Interviewer: The target is the ribosomal processing cysteine protease Prp from Eubacteriales: MITVNIFMSEDDKVIGLEVTGHADYSEFGSDIVCSAVSALTQTALLGLINVAKLDIKYCIDKGLLRFSIPHIEDRDVSLKASAIVDTMVMGLENISKNYSPYIRIVVKREV

The starting binder is an antibody Fv: VH: QVQLVQSGAEVKKPGASVKVSCKAFGYTSGIFVYHWVRQAPGQGLEWVGWIKNLSGETNYAQKFQGRVTMTRDTSISTAYMELSRLRSDDTAVYYCARSYGKFTQLDIWGQGTMVTVSS VL: DIQMTQSPSSVSASVGDRVTIACRASESIYYGLNWYQQRPGKAPQLLIYADDELDSGVPSRFSGSGSGTDFTLTINSLQPEDFATYYCQQADFDSPTFGGGTKLEIK

Predicted structure:
Amino acid sequence: MITVNIFMSEDDKVIGLEVTGHADYSEFGSDIVCSAVSALTQTALLGLINVAKLDIKYCIDKGLLRFSIPHIEDRDVSLKASAIVDTMVMGLENISKNYSPYIRIVVKREV
Amino acid sequence: QVQLVQSGAEVKKPGASVKVSCKAFGYTSGIFVYHWVRQAPGQGLEWVGWIKNLSGETNYAQKFQGRVTMTRDTSISTAYMELSRLRSDDTAVYYCARSYGKFTQLDIWGQGTMVTVSS
Amino acid sequence: DIQMTQSPSSVSASVGDRVTIACRASESIYYGLNWYQQRPGKAPQLLIYADDELDSGVPSRFSGSGSGTDFTLTINSLQPEDFATYYCQQADFDSPTFGGGTKLEIK
């Protein structure tokens, strides 16, 4: 099973993402889900770095993707980051709906 | 610091309509969803439906199809639920609540609006 | 729609007791199970989400467990403020449904 943790601040902004695990339930299903999640999350990471021009701290390793979004004061940059991230989340929701046995998405609110 | 504040209590006669408002305070941009949940006196929670903040897309529980209309006005950060052809068993507290995207964990709730339907 | 069945419908317990509340789905759920606490005259408050994750500020004496169709809420060492009604909720976006509630009363 792939686990996607979405971290949110008190003011309703996504501040981080963590993807862990494997879709171990079936070899057929695992390849599709892993590829779809990777494409969505790494595309969002590229958008944050290159379109929103943020200094994103990230880690990519075997069965792990993690990135943190810094506090953004510039309104235009904040809007770009929110659009990129919200689009990624909508895609992950669609994957979860279509492949629910293989993926768990959790939205965690930081204190 | 996101808050949902609802309109005041309403008393209606059978056959009338009621429109309850839910104003969001704090940061409300993004893909969040307003949910409406009702609770009859002494009873449990019953999901009525949702409206997406940005698109205005709605989805209603089958029980309420044809009688409920949900709208929102993004310029004043306010969602509305209108229930028509009221009957006595519609007497309940109506809550608005919200979720981030399609993750139906309702982490912020309004204070509730009592709607009483009596002749 | 997925029906959620809570048991018991009410329970009497003393401060310091351990209580478990069961929630059963009519079919396997995949979008998570949430628990809400509702004190008399108040709106519900999110307690546990995604089966076993505590919401921010929820004391560690609360825990959730289960998978598939069978879920439990456990309260260790009951406190006076824990006497409330508890609802489970399956989180399918298209048709979320609540359990009937479990009223926890002081003995």
């Amino acid at each position: 099973m792939i686990t996607v943790n979405i971290f949110m601040s008190e003011d309703d902004k996504v501040i981080g993402l963590e993807v862990t695990g494997h879709a171990d339930y079936s070899e057929f299903g695992s390849d599709i889900v892993c590829s779809a999640v990777s494409a969505l999350t790494q595309t969002a990471l590229l958008g944050l770095i290159n379109v929103a021009k943020l200094d994103i701290k990230y880690c990519i390793d075997k069965g792990l993707l993690r990135f943190s979004i810094p506090h953004i004061e510039d309104r235009d940059v904040s809007l770009k980051a929110s659009a990129i991230v919200d689009t990624m989340v909508m895609g992950l929701e669609n994957i979860s709906k279509n492949y629910s046995p293989y993926i768990r998405i959790v939205v965690k609110r930081e204190v | 610091q996101v808050q949902l504040v609802q309109s005041g209590a309403e008393v209606k006669k059978p056959g009338a309509s009621v429109k309850v408002s839910c104003k969001a305070f704090g940061y409300t941009s993004g893909i969040f969803v307003y949910h409406w949940v009702r609770q009859a006196p002494g009873q449990g929670l019953e999901w009525v439906g949702w409206i997406k903040n940005l698109s205005g897309e709605t989805n209603y529980a089958q029980k309420f199809q044809g009688r409920v209309t949900m709208t929102r006005d993004t310029s004043i950060s306010t969602a509305y639920m209108e229930l028509s052809r009221l009957r006595s068993d519609d007497t309940a507290v109506y809550y608005c609540a919200r979720s981030y995207g399609k993750f139906t964990q309702l982490d912020i709730w309004g204070q509730g609006t009592m709607v009483t339907v009596s002749s | 729609d997925i029906q959620m069945t809570q048991s018991p419908s009410s329970v009497s317990a003393s401060v310091g007791d351990r209580v478990t509340i069961a929630c059963r789905a009519s079919e396997s759920i995949y979008y998570g199970l949430n628990w809400y606490q509702q004190r008399p005259g108040k709106a519900p408050q999110l307690l546990i989400y995604a089966d076993d994750e505590l919401d921010s500020g929820v004391p560690s004496r609360f825990s959730g467990s289960g998978s598939g169709t069978d879920f439990t809420l456990t309260i260790n060492s009951l406190q006076p403020e824990d006497f409330a009604t508890y609802y489970c909720q399956q989180a399918d976006f298209d048709s979320p449904t609540f359990g009937g509630g479990t009223k926890l009363e002081i003995k």

Where do they meet?

Designer: Along the target's helical residues from Asp86 to Pro101, its strand from Ile103 to Arg109, and its loop around Asp12. Structures and binding outcomes alike are computed, not measured. H: and L: mark the antibody's heavy and light chains, each numbered sequentially; unprefixed residues are the target's.

Interviewer: Take phenylalanine in place of L:Tyr30, which touches Ser100, and tyrosine in place of L:Asp94, which pairs with Lys97. Does this at least match the start?

Designer: No, it is predicted to fall short. Phenylalanine still meets Ser100, but L:Tyr94 only grazes Lys97. Either the lost hydroxyl or the lost salt bridge could matter. The start remains the working design, which changes only on improvement.

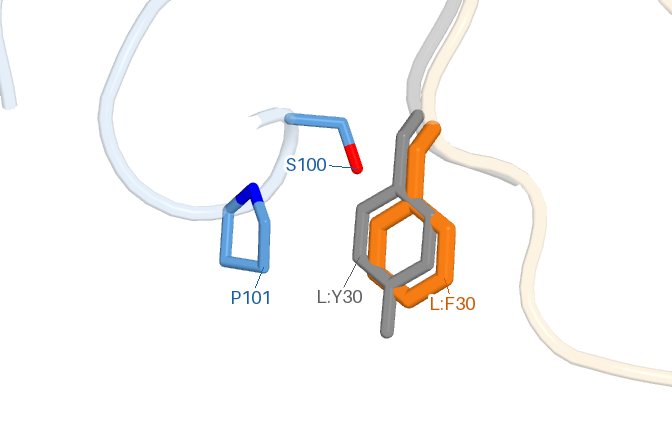
Phenylalanine (orange) in place of L:Tyr30 (gray), with the target's Ser100 and Pro101 (blue). These views use one predicted model apiece and draw its polar contacts as dashes; a bond that most other predictions lack is treated as absent in the text.

Interviewer: H:Tyr100, in CDR-H3, lies against Met8, Val14, Val89 and Val107 and hydrogen-bonds to Asp86. Does glutamine in its place compromise recognition?

Designer: Yes, predicted recognition suffers badly. No reliable bound arrangement emerges, but a flexible polar side chain probably cannot replace a ring on this hydrophobic patch.

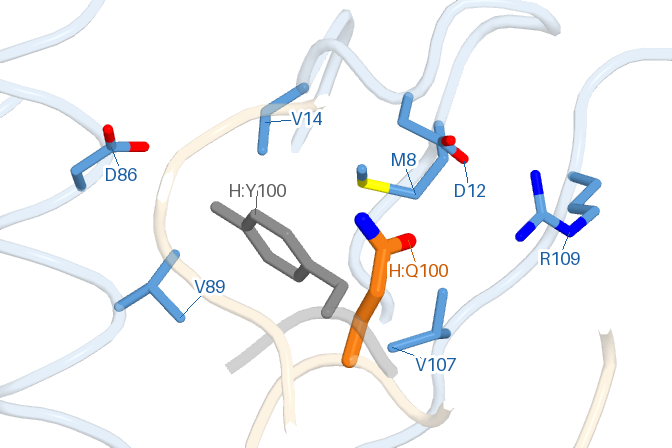
Glutamine in place of H:Tyr100, with Met8, Val14, Asp86, Val89 and Val107.

Interviewer: Is glycine in place of L:Ser56, which rests on Val111, harmful or helpful?

Designer: Neither, by the prediction, so serine stays. Glycine hardly reaches Val111, suggesting that serine's contact contributes little.

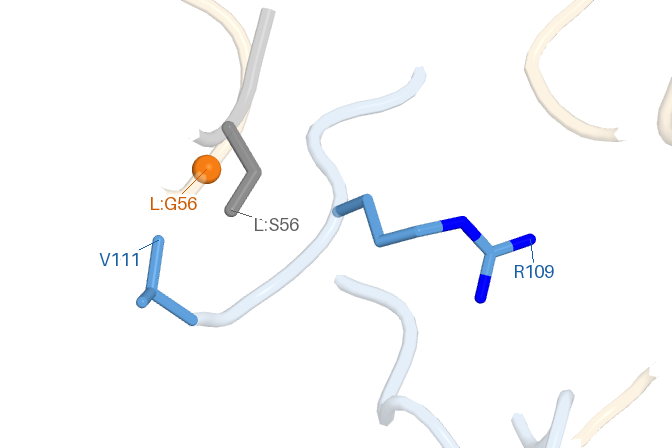
Glycine in place of L:Ser56, with Arg109 and Val111.

Interviewer: H:Lys102 touches Glu93 and bonds to it through its own backbone, while L:Asp94 pairs with Lys97. True or false: alanine in place of H:Lys102, with tyrosine in place of L:Asp94, strengthens binding.

Designer: True, modelled binding improves, and this becomes the working design. Alanine keeps both Glu93 interactions, so neither seems to need lysine, and tyrosine lies against Lys97. That tyrosine also appears in a weaker design, so its own worth is unclear.

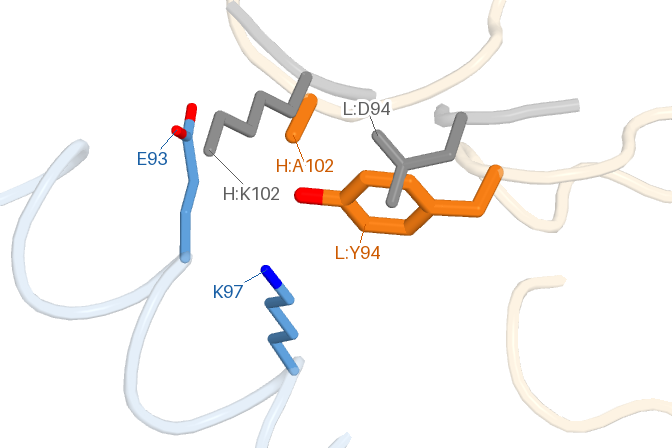
Alanine in place of H:Lys102 and tyrosine in place of L:Asp94, with Glu93 and Lys97.

Interviewer: H:Ala102 holds Glu93, and H:Gln105 hydrogen-bonds to Val107's backbone. Does glutamate in place of each make a weaker binder?

Designer: Yes, weaker in the prediction. H:Glu102 pairs with Lys97 and H:Glu105 with Arg109, but repulsion from Glu93 and the lost Val107 bond may outweigh those salt bridges.

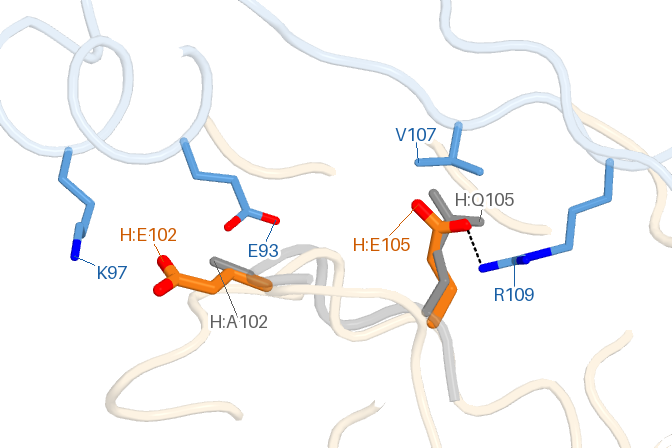
Glutamates in place of H:Ala102 and H:Gln105, with Glu93, Lys97, Val107 and Arg109.

Interviewer: Consider aspartate in place of H:Tyr27, now grazing Asp12, and phenylalanine in place of H:Tyr100, which covers the hydrophobic patch and bonds to Asp86. Does binding survive intact?

Designer: No, it is expected to weaken. Aspartate pairs with Lys13, and phenylalanine keeps the packing but cannot hydrogen-bond to Asp86. Either substitution could be responsible.

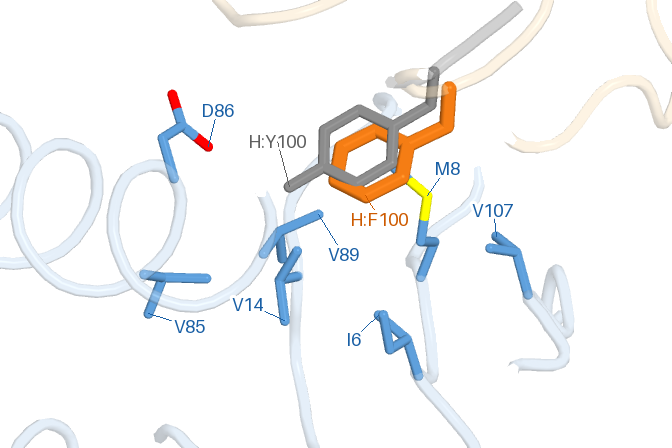
Phenylalanine in place of H:Tyr100, with Met8, Val14, Asp86, Val89 and Val107.

Interviewer: Take valine in place of H:Ile31, which rests on Asp86, Val89 and Met90, and tyrosine in place of L:Leu54, which has no lasting contact. I need something as good as the working design. Does this qualify?

Designer: No, its computed binding falls short. Valine retains only Asp86, tyrosine stays off the target, and H:Tyr100 loses its hydrogen bond. Reduced coverage of the helix is a plausible cause.

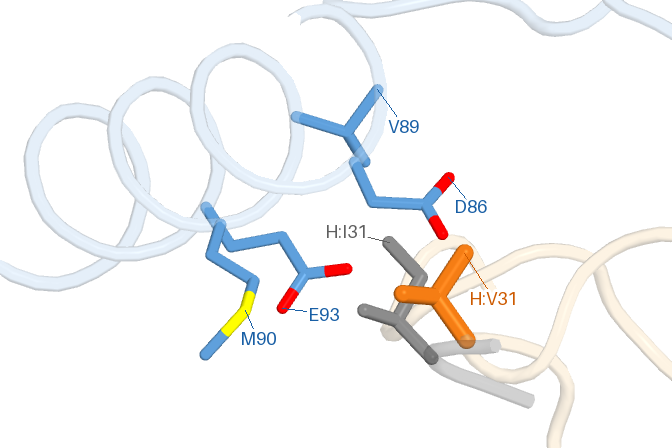
Valine in place of H:Ile31, with Asp86, Val89 and Met90.

Interviewer: Now take arginine in place of H:Ile31, on that same helix, and arginine in place of L:Gly32, which has no stable partner. Is recognition compromised?

Designer: No, predicted recognition improves greatly, and both join the working design. H:Arg31 leaves Met90 but still lies along Asp86 and Val89, and pairs with Glu93. L:Arg32 hydrogen-bonds to Ser96's side chain and backbone. Long side chains with polar tips seem to suit this helix, even though H:Tyr100 loses its Asp86 bond.

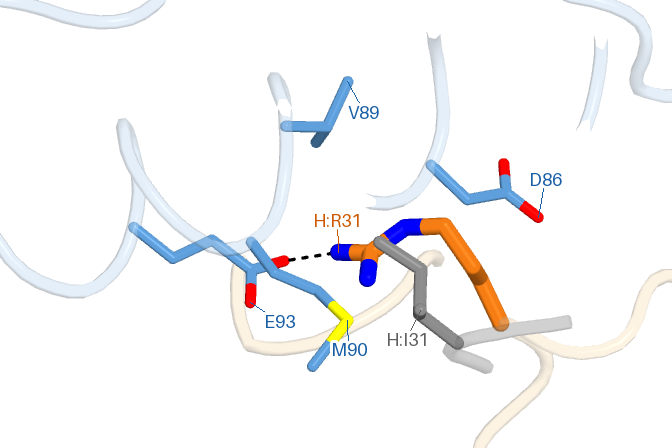
Arginine in place of H:Ile31, with Asp86, Val89, Met90 and Glu93.

Interviewer: With those arginines holding Glu93 and Ser96, is isoleucine in place of H:Arg31, plus leucine in place of L:Arg32, harmful or helpful?

Designer: Very harmful, as modelled. Isoleucine regains Met90 without the salt bridge, and leucine finds no partner. Hydrophobic bulk apparently cannot replace the polar interactions.

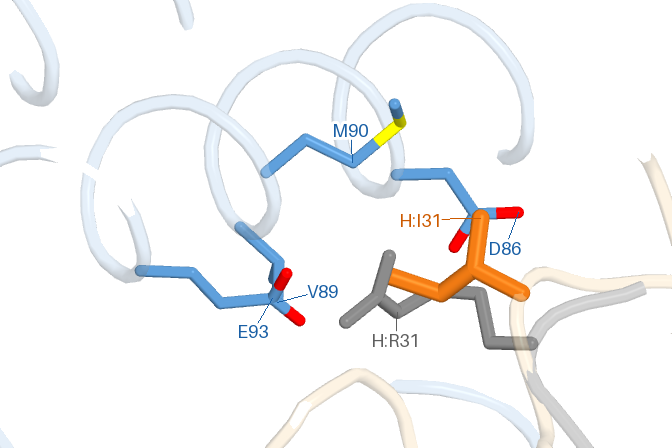
Isoleucine in place of H:Arg31, with Asp86, Val89, Met90 and Glu93.

Interviewer: L:Tyr30 covers Ser100 and Pro101, while L:Phe93 makes no consistent contact. True or false: leucine in place of L:Tyr30, with asparagine in place of L:Phe93, strengthens binding.

Designer: False; predicted binding gets much weaker. Leucine keeps only Pro101, and H:Phe103 slips off Val89. The ring at L:Tyr30 may fit better, or L:Phe93 may support the binding loops indirectly.

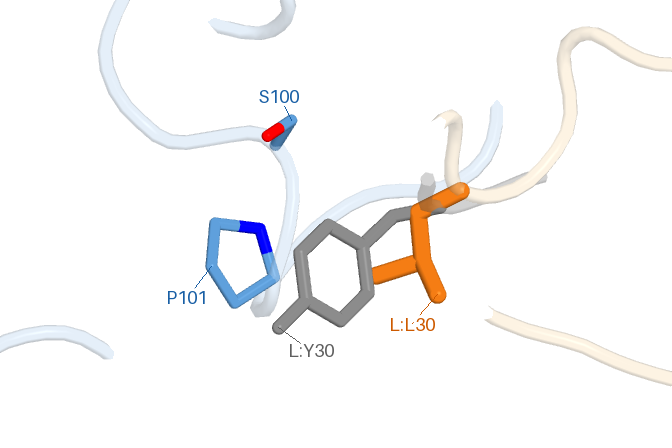
Leucine in place of L:Tyr30, with Ser100 and Pro101.

Interviewer: Consider threonine in place of H:Phe32, which skims Asp12, and tryptophan in place of L:Arg32, Ser96's partner. Is this a weaker binder?

Designer: Yes, far weaker by computation. Threonine gains a hydrogen bond to Asp12, but tryptophan only brushes Ser96 and Ser100. Losing the Ser96 bonds probably hurts, though removing the phenylalanine may too.

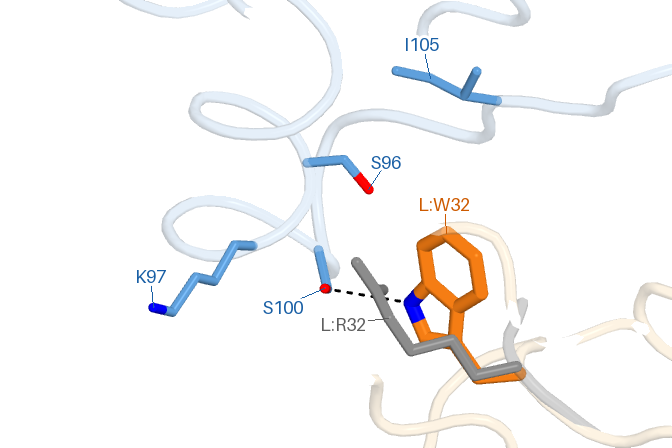
Tryptophan in place of L:Arg32, with Ser96, Lys97, Ser100 and Ile105.

Interviewer: Does binding survive alanine in place of H:Arg31, which spans Asp86, Val89 and Glu93, together with threonine in place of L:Arg32, at Ser96?

Designer: No, it is predicted to weaken sharply. Alanine scarcely meets Asp86, and threonine, although polar, makes no lasting contact. Both look too short.

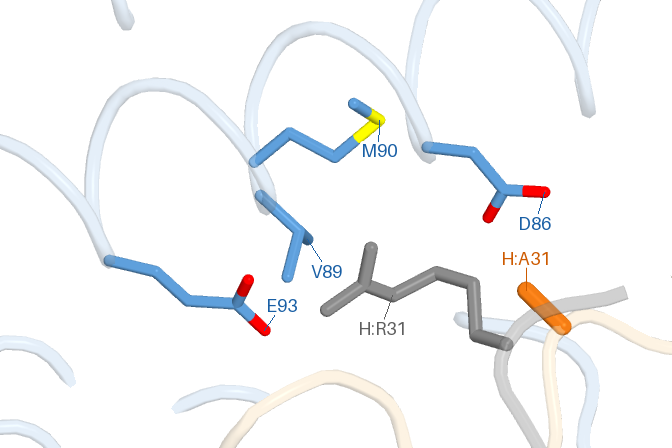
Alanine in place of H:Arg31, with Asp86, Val89 and Glu93.

Interviewer: L:Ser56 now only grazes Val111. Does arginine in its place at least equal the working design?

Designer: Yes, its predicted binding surpasses it, so the substitution is kept. Arginine pairs with Glu10 and lies against Arg109 and Val111, while L:Glu53 pairs with Lys108. These gains apparently outweigh repulsion from Arg109.

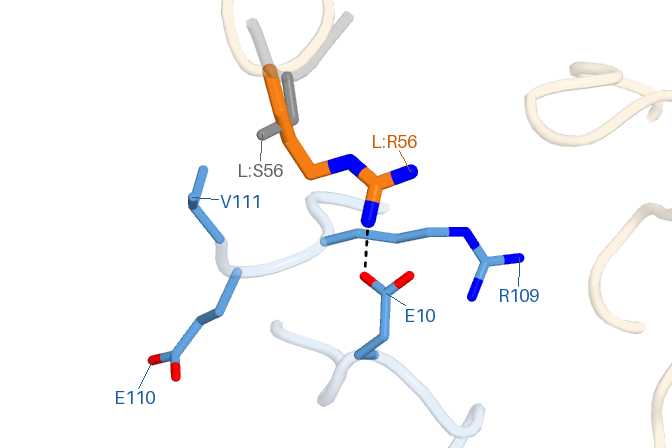
Arginine in place of L:Ser56, with Glu10, Arg109 and Val111.

Interviewer: L:Arg32 holds Ser96, and L:Arg56 holds Glu10. Does leucine in place of L:Arg32, with serine in place of L:Arg56, compromise recognition?

Designer: Yes, severely in the prediction. Leucine loses Ser96, and serine loses Glu10, merely skimming Arg109 and Val111. The drop seems larger than undoing L:Arg56 would explain, suggesting L:Arg32 matters in itself.

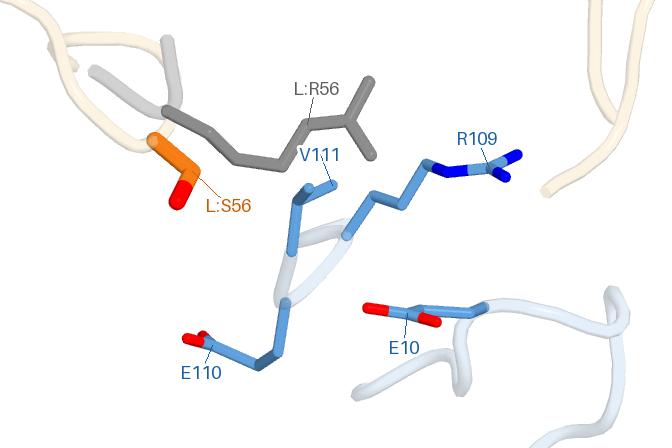
Serine in place of L:Arg56, with Glu10, Arg109 and Val111.

Interviewer: H:Arg98 pairs with Asp12 near Arg109. L:Tyr31 touches Met1, Pro101, Ile103 and Arg104 and bonds to Pro101's backbone. Is glutamate in place of H:Arg98, with glycine in place of L:Tyr31, harmful or helpful?

Designer: Strongly harmful, as computed. Glutamate pairs with Arg109 but sits near the like-charged Asp12, glycine only brushes Arg104, and L:Arg32 loses its bond to Ser96's backbone. Both the reversed charge and the missing ring may contribute.

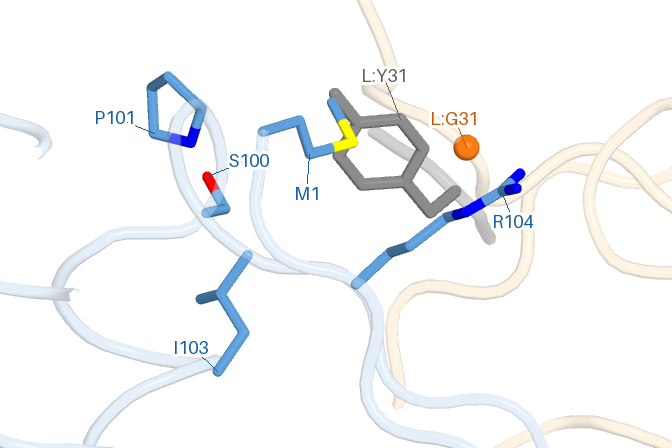
Glycine in place of L:Tyr31, with Met1, Pro101, Ile103 and Arg104.

Interviewer: True or false: lysine in place of H:Gly101, which hardly meets Glu93, strengthens binding.

Designer: False; predicted binding is essentially unchanged, so glycine stays. Lysine pairs with Asp86 and touches Val89 and Glu93, but H:Arg31 switches its salt bridge from Glu93 to Asp86, and L:Glu53 loses Lys108. Gains and losses may cancel.

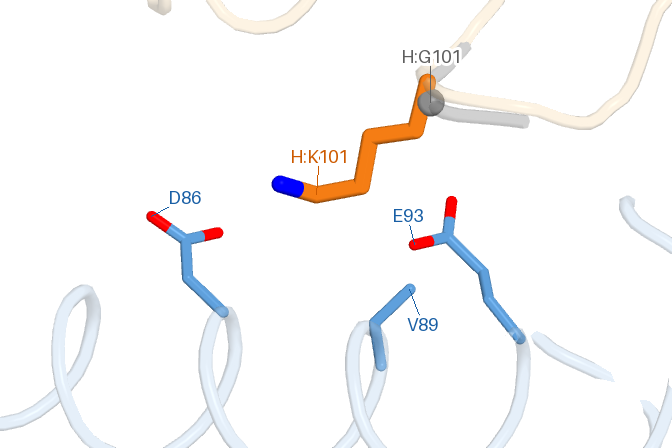
Lysine in place of H:Gly101, with Asp86, Val89 and Glu93.

Interviewer: Which design is best overall?

Designer: The one carrying H:Arg31, H:Ala102, L:Arg32, L:Arg56 and L:Tyr94. Its interface is confidently modelled, and its predicted binding is far better than the start's: VH: QVQLVQSGAEVKKPGASVKVSCKAFGYTSGRFVYHWVRQAPGQGLEWVGWIKNLSGETNYAQKFQGRVTMTRDTSISTAYMELSRLRSDDTAVYYCARSYGAFTQLDIWGQGTMVTVSS VL: DIQMTQSPSSVSASVGDRVTIACRASESIYYRLNWYQQRPGKAPQLLIYADDELDRGVPSRFSGSGSGTDFTLTINSLQPEDFATYYCQQADFYSPTFGGGTKLEIK

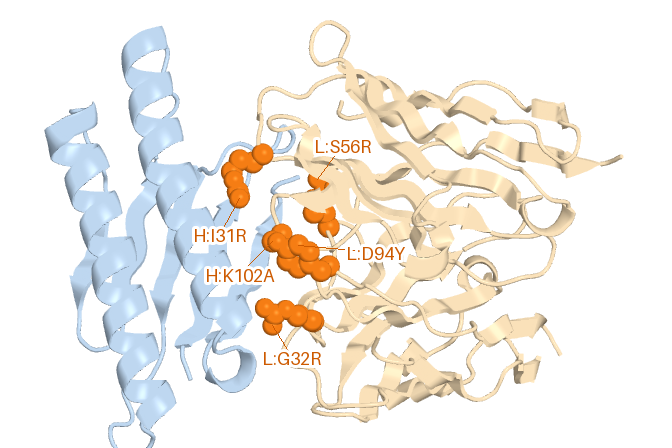
The final complex, with the target pale blue, the binder pale orange and side chains that differ from the start as orange spheres.

Interviewer: What does this target want from a binder?

Designer: The predictions favor an aromatic center: H:Tyr100 on Met8, Val89 and Val107, with H:Phe103 against Ile105 and Val107. Around it, they favor long, positive side chains, with H:Arg31 reaching Glu93, L:Arg32 reaching Ser96 and L:Arg56 reaching Glu10, though only the last shows its benefit as a lone substitution. Alanine suffices at H:102.

They also favor keeping L:Tyr30 and L:Tyr31 around Pro101, H:Arg98 at Asp12 and H:Gln105 on Val107's backbone. They disfavor glutamine at H:100 and, on the evidence of paired substitutions, removing the CDR-L1 rings, putting short or hydrophobic residues at H:31 and L:32, and placing acids beside Glu93 or Asp12, even when a new salt bridge results.